# Changing a minibinder against a Roadblock/LAMTOR2 domain

The target is a Roadblock/LAMTOR2 domain-containing protein from Rhodobacterales.

Target sequence: MSIVEKLDSLRAAAPGCSLAAFGDLNTRLVLRTSAARPWPQERLDELCMQAARCFASADSPGVAEHFLEEGARIDQAILLEPSEVRLFLRAPEEESDLLCVVCHSVGDFERVERLARDTVRIL

Starting binder sequence: MSAAARRRGERLIRENRDLDPPEEVESARFLLERGDLLVGIPDEEAIRRGDPNAVDFVFLRTPAQAAAQ

Every structure and binding outcome described here is a computational prediction, not a measurement.

## Design 1

Changing A to W at position 28, L to H at position 37 and F to E at position 59 likely makes the binder much looser than the reference, meaning the best design so far, here the starting sequence.

The variant cannot be placed reliably on the target, so only the old contacts offer clues. Binder A28 grazes target L80, and binder L37 rests against target H66 and F67. Binder F59 pairs its strand backbone with target I78 and covers L80. A charge in that nonpolar patch could be costly, as could a bulky tryptophan beside it, but the effects cannot be separated.

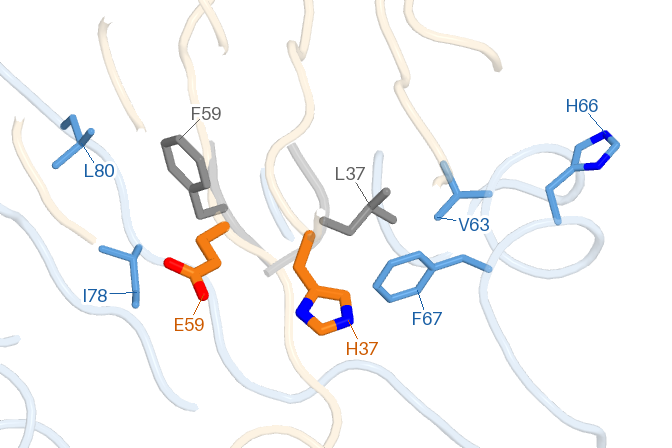
F to E at position 59 and L to H at position 37, with old side chains gray, new ones orange, and target V63, H66, F67, I78 and L80 blue. Only one of the repeated predictions is pictured each time, with dashes for its possible hydrogen bonds; the text follows the consensus of the predictions, so the two can differ.

## Design 2

The mutant with R to M at position 34 should bind far less avidly than the reference. Binder R34, in the second helix, forms a salt bridge with target E113, which uncharged methionine cannot replace. This change alone leaves no dependable model of the complex, suggesting that the charge pair is an important anchor.

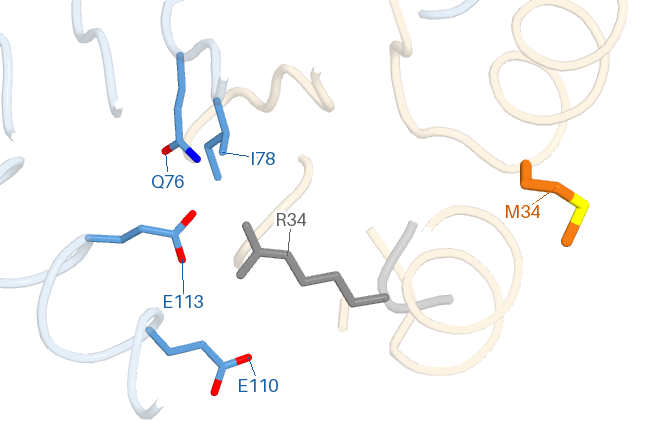
R to M at position 34, laid onto the reference's pose, with target Q76, I78, E110 and E113.

## Design 3

Relative to the reference, S to G at position 27, I to F at position 41 and T to F at position 62 seem to strongly disfavor complex formation in the prediction.

In the reference, binder S27 meets target L80 and V106, binder I41 meets target C54 and S57, and binder T62 meets target F67 and I74. The variant's contacts are too uncertain to read. Glycine may weaken the second helix, and either new ring may crowd its site.

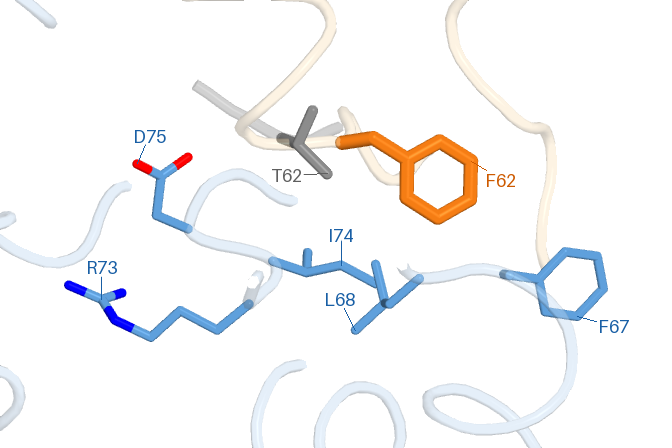
T to F at position 62, with target F67, L68, R73, I74 and D75.

## Design 4

Changing L to V at position 31, R to Q at position 61 and A to N at position 66 likely gives a much looser binder than the reference.

No convincing bound arrangement emerges. Beforehand, binder L31 covers target I78 and L80, and binder A66 touches target R117. Binder R61, in a loop, makes backbone hydrogen bonds with target D75 and Q76 and a salt bridge with E113. Both the shorter reach of valine and the loss of arginine's charge are plausible costs.

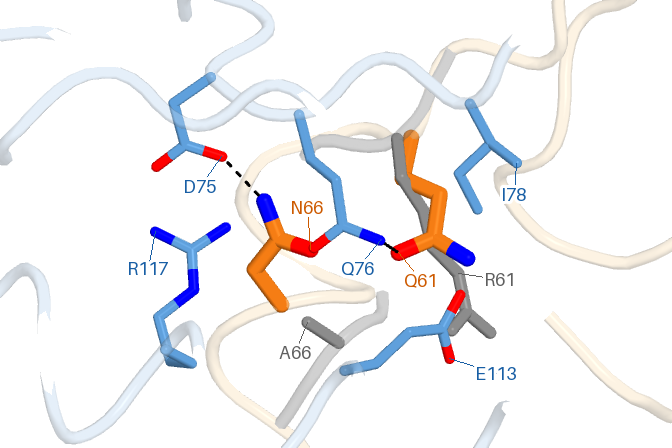
R to Q at position 61 and A to N at position 66, with target D75, Q76, I78, E113 and R117.

## Design 5

With R to N at position 61, Q to A at position 65 and A to L at position 66, the binder is expected to bind far less avidly than the reference.

Again its placement is unresolved. In the reference's last helix, Q65 only brushes target F67, while A66 lies against target R117. Like design 4, this design removes the charge of binder R61, but both also alter position 66, so neither isolates the arginine.

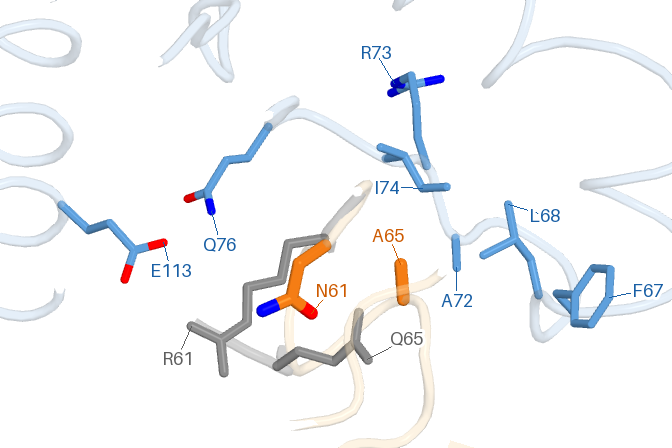
R to N at position 61 and Q to A at position 65, with target F67, L68, A72, R73, I74, Q76 and E113.

## Design 6

Relative to the reference, E to I at position 24 is predicted to favor complex formation. Binder E24, in the second helix, touches target L80. Isoleucine keeps that contact and extends it to target E81 and P82. A branched hydrocarbon probably suits leucine and proline better, and it removes a negative charge near target E81. Elsewhere, binder L37 gains contact with target V63, and binder F57 with target L80. This design becomes the reference.

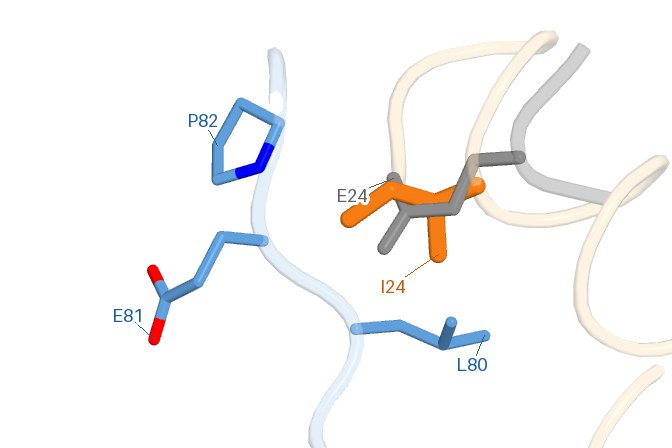
E to I at position 24, with target L80, E81 and P82.

## Design 7

Changing E to Q at position 44, P to F at position 63 and A to V at position 64 likely makes binding much looser than in the reference.

Binder Q44 lies against target R53, which the glutamate only skims, but it lacks the complementary charge. Position 63 trades target D75 for R117, and position 64 has no lasting contact in either form. Binder T62 gains a hydrogen bond to the backbone of target R73 but loses its packing against I74. Proline may help shape the start of the last helix, though this design does not isolate it.

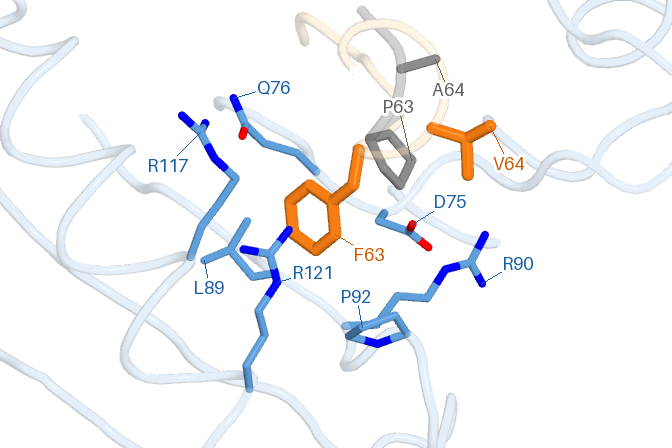
P to F at position 63 and A to V at position 64, with target D75, Q76, L89, R90, P92, R117 and R121.

## Design 8

The mutant with L to Y at position 37 should bind more avidly than the reference. Both side chains reach from the binder's first strand to target V63, H66 and F67. Since the partners are unchanged, the gain may come from a broad ring fitting the histidine and phenylalanine better. Y37 joins I24 in the new reference.

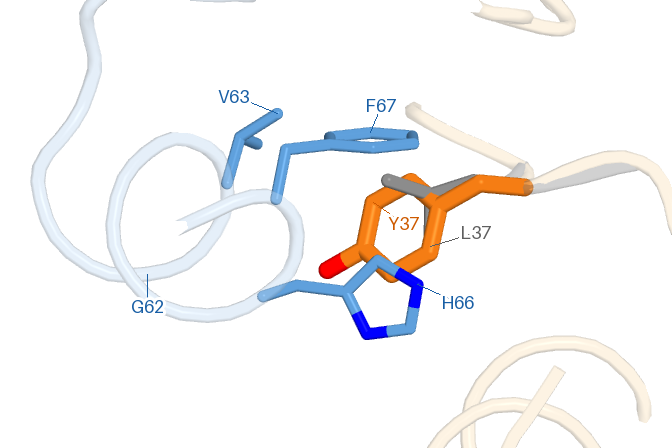
L to Y at position 37, with target G62, V63, H66 and F67.

## Design 9

Relative to the reference, L to S at position 19 seems to strongly disfavor the modelled complex. Neither residue, in the binder's first helix, keeps in contact with the target. Yet binder R34 loses its salt bridge with target E113, and binder Y37 leaves target V63 for I78 and E113. Local contacts do not explain this; the leucine may support the binder's own fold.

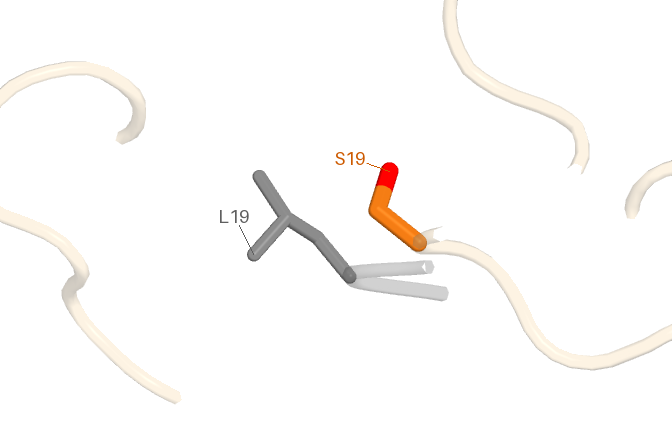
L to S at position 19, with no target residue close enough to draw.

## Design 10

Changing Y to F at position 37 likely makes the binder neither tighter nor looser than the reference. Phenylalanine meets the same target residues, V63, H66 and F67. This suggests that the ring supplies the benefit in design 8 and the hydroxyl adds little. The reference keeps Y37.

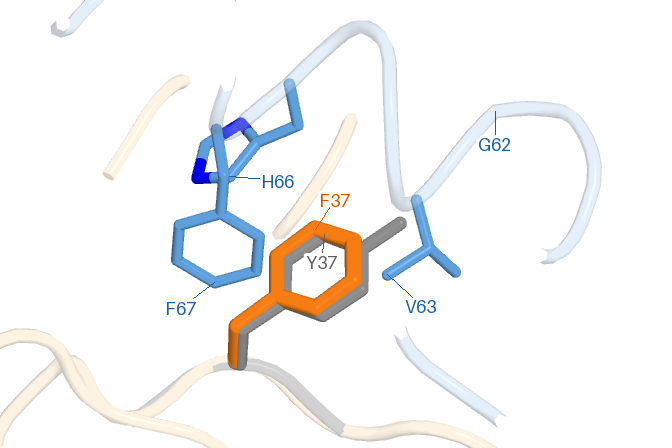
Y to F at position 37, with target G62, V63, H66 and F67.

## Design 11

The mutant with D to F at position 20, D to L at position 56 and T to N at position 62 should bind more avidly than the reference.

Binder F20 reaches from a loop to target E81 and P82, where aspartate makes no stable contact. In the second strand, binder L56 retains contact with target L79 and rests against E81, removing a close pairing of negative charges. Binder N62 keeps target F67 but gives up R73 and I74. Added packing and reduced repulsion may both contribute. All three changes pass into the reference.

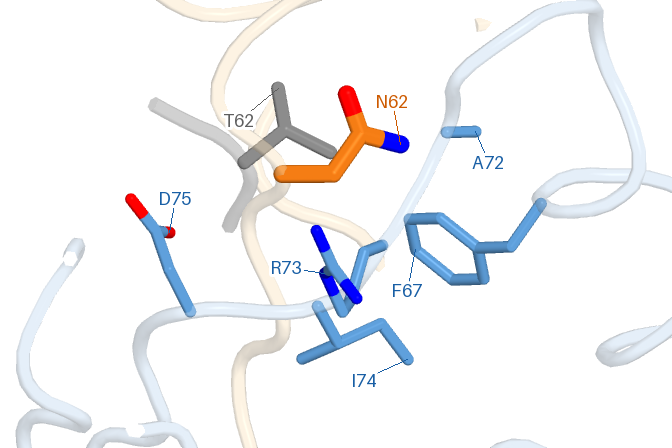
T to N at position 62, with target F67, A72, R73, I74 and D75.

## Design 12

Relative to this updated reference, L to S at position 19 is predicted to strongly disfavor complex formation. The leucine's faint touch on target P82 disappears, which seems too little to explain the result. Binder E23 also loses target V106, and binder Y37 moves from target V63 toward Q76, I78 and E113. As in design 9, an indirect structural role for L19 is plausible.

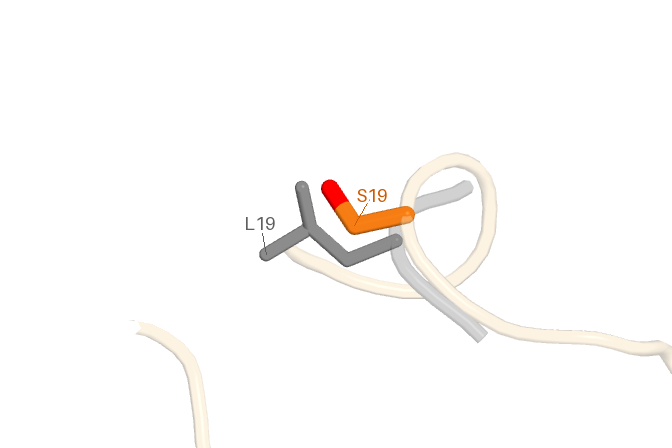
L to S at position 19, with no target residue near enough to appear.

## Design 13

Changing R to L at position 61 likely makes the binder much looser than the reference. Here binder R61 forms a salt bridge with target D75 and a hydrogen bond to Q76, besides backbone bonds to both. Leucine retains only the backbone bond and packing with Q76. The binder shifts, and its Y37 leaves target V63 and H66. Arginine's polar contacts apparently outweigh any repulsion from nearby target R117.

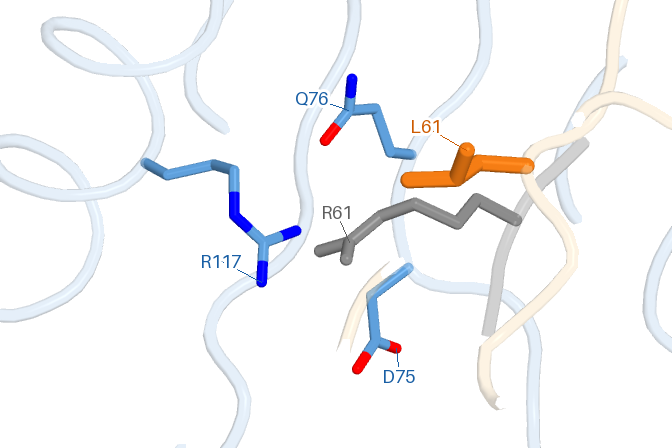
R to L at position 61, with target D75, Q76 and R117.

## Design 14

With A to E at position 4, R to E at position 17 and S to L at position 27, the binder is expected to bind far less avidly than the reference.

Binder L27 settles against target V106 and F109, whereas serine hardly reaches V106. Positions 4 and 17, in the first helix, stay off the target, but binder Y37 again abandons target V63 and H66. The new leucine contacts look reasonable and do not explain the loss. The glutamates might disturb the fold or make the binder too negative for this acidic target.

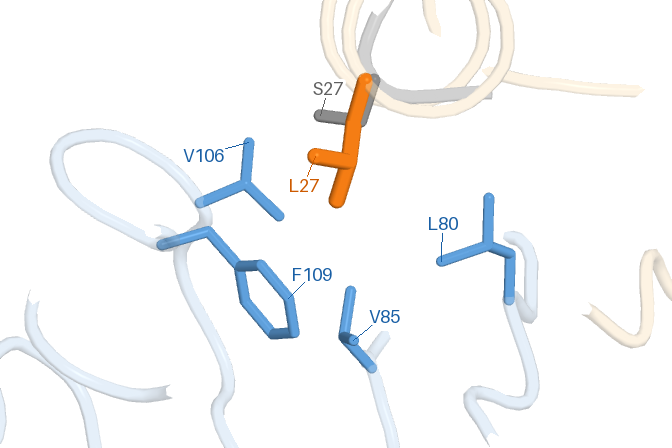
S to L at position 27, with target L80, V85, V106 and F109.

## Design 15

Relative to the reference, L to F at position 19, I to L at position 41 and L to F at position 60 seem to strongly disfavor the computed complex.

Positions 19 and 41 lose their marginal target contacts. Binder L60 sits among target A58, F67, I74 and A77, and phenylalanine exchanges F67 for C54 as the whole binder shifts. The ring may be too large for this pocket, but either of the other changes could also be responsible.

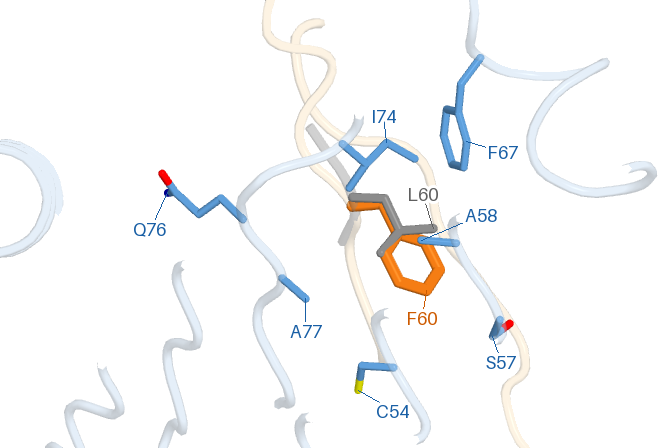
L to F at position 60, with target C54, S57, A58, F67, I74, Q76 and A77.

## Design 16

On its own, I to L at position 41 likely gives a much looser binder than the reference. Binder I41 lightly touches target R53, S57 and L79, while leucine holds no steady contact. Farther away, binder E23, F30 and Y37 lose target V106, E110 and V63, respectively. Isoleucine branches next to the backbone, which favors strands, so it may keep the first strand in shape. This result also means that design 15 says little about F60.

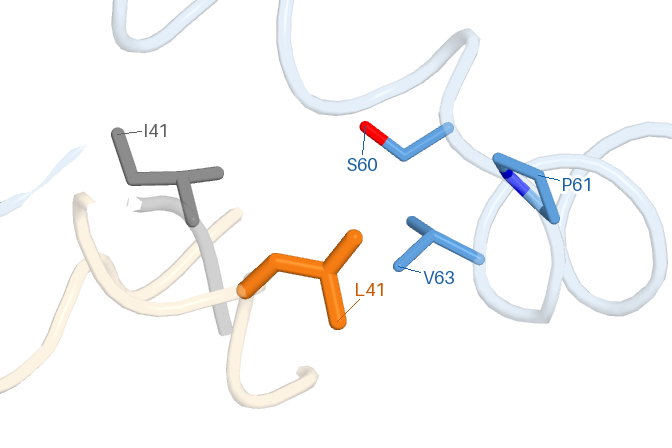
I to L at position 41, with the old binder laid onto the new pose, beside target S60, P61 and V63.

## Design 17

The mutant with D to E at position 18, S to L at position 27 and G to P at position 40 should bind more avidly than the reference.

Binder L27 replaces serine's glancing contact with packing against target V85, V106 and F109, a nonpolar patch well suited to leucine. Binder I24 also gains target V85. Positions 18 and 40 have no persistent target contact before or after, though proline may stiffen the backbone. L27 also occurs in design 14, so its companions evidently matter and it cannot take sole credit. All three changes enter the reference.

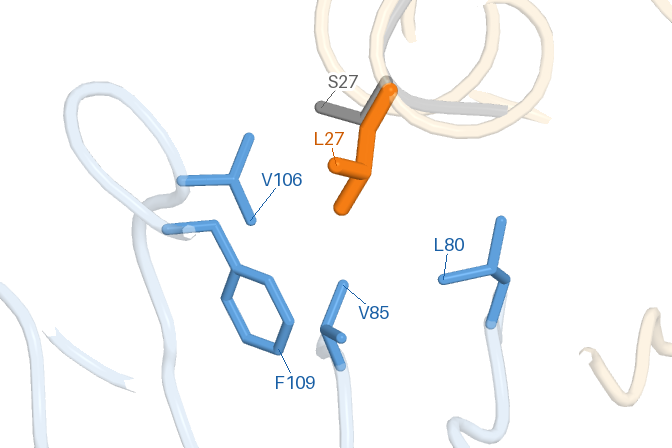
S to L at position 27, with target L80, V85, V106 and F109.

## Design 18

Relative to the reference, L to F at position 19, L to I at position 31 and F to Q at position 59 are predicted to strongly disfavor complex formation.

Position 19 still just grazes target P82, and position 31 moves from target I78 to L80. Binder Q59 keeps the backbone bond to target I78, leans on that residue and hydrogen-bonds to Q76, but no longer covers L80. Designs 1 and 18 both hint that a polar residue is a poor substitute for F59, although neither tests it alone.

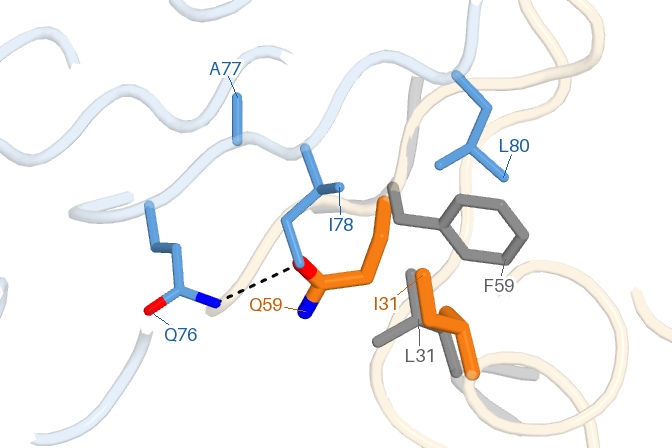
F to Q at position 59 and L to I at position 31, with target Q76, A77, I78 and L80.

## Design 19

Changing E to K at position 44, L to N at position 56 and A to L at position 66 likely makes the binder looser than the reference.

Binder E44 forms a salt bridge with target R53, whereas lysine puts a like charge beside it. Binder N56 keeps target E81 but loses the leucine's contact with L79. Position 66 stays at the fringe of target D75. Repulsion and lost nonpolar packing could each contribute.

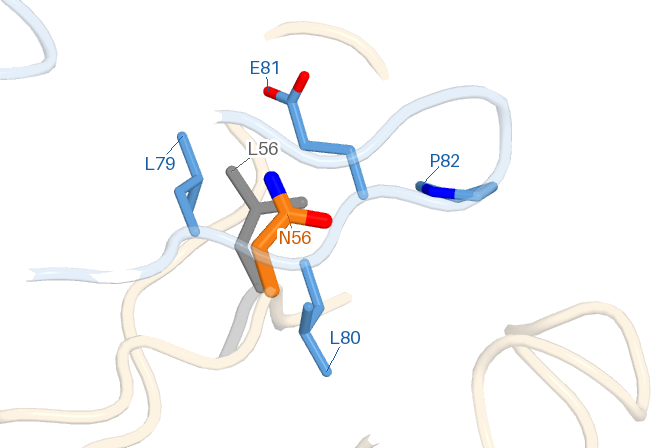
L to N at position 56, with target L79, L80, E81 and P82.

## The final design and what the target wants

Design 17 is the best overall and is predicted to bind far better than the start. It carries E18, F20, I24, L27, Y37, P40, L56 and N62.

Final binder sequence: MSAAARRRGERLIRENRELFPPEIVELARFLLERGDYLVPIPDEEAIRRGDPNAVLFVFLRNPAQAAAQ

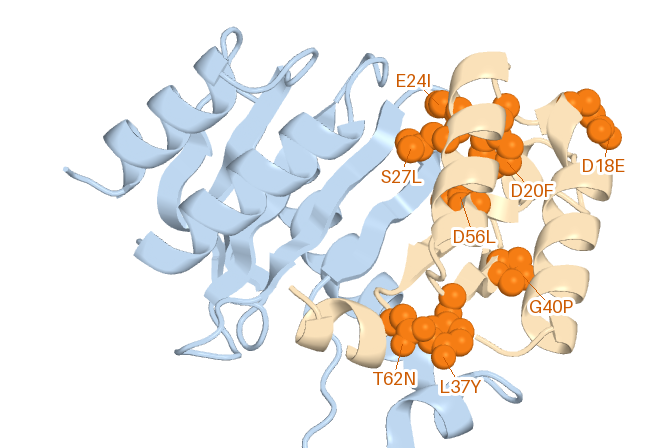
The whole final complex, with the target pale blue, the binder pale orange and side chains that differ from the start as orange spheres.

The predictions favor a binder that pairs backbones with the target's strand, through binder F57, F59 and R61 against target L80, I78 and Q76, and surrounds that pairing with nonpolar side chains. Single changes support isoleucine at position 24, near target L80, and tyrosine or phenylalanine at position 37, against target H66 and F67. Grouped changes give more tentative support to binder F20 by target P82, binder L27 by target V85, V106 and F109, and binder L56 by target L79.

Around this core, the models favor complementary charges: binder R34 with target E113, binder R61 with target D75 and, less certainly, binder E44 with target R53.

They argue against replacing either arginine with a nonpolar residue, and more tentatively against polar residues at positions 56 and 59. They also favor keeping binder L19 and I41. Although these contribute little direct contact, serine at 19 or leucine at 41 is enough to weaken predicted binding sharply.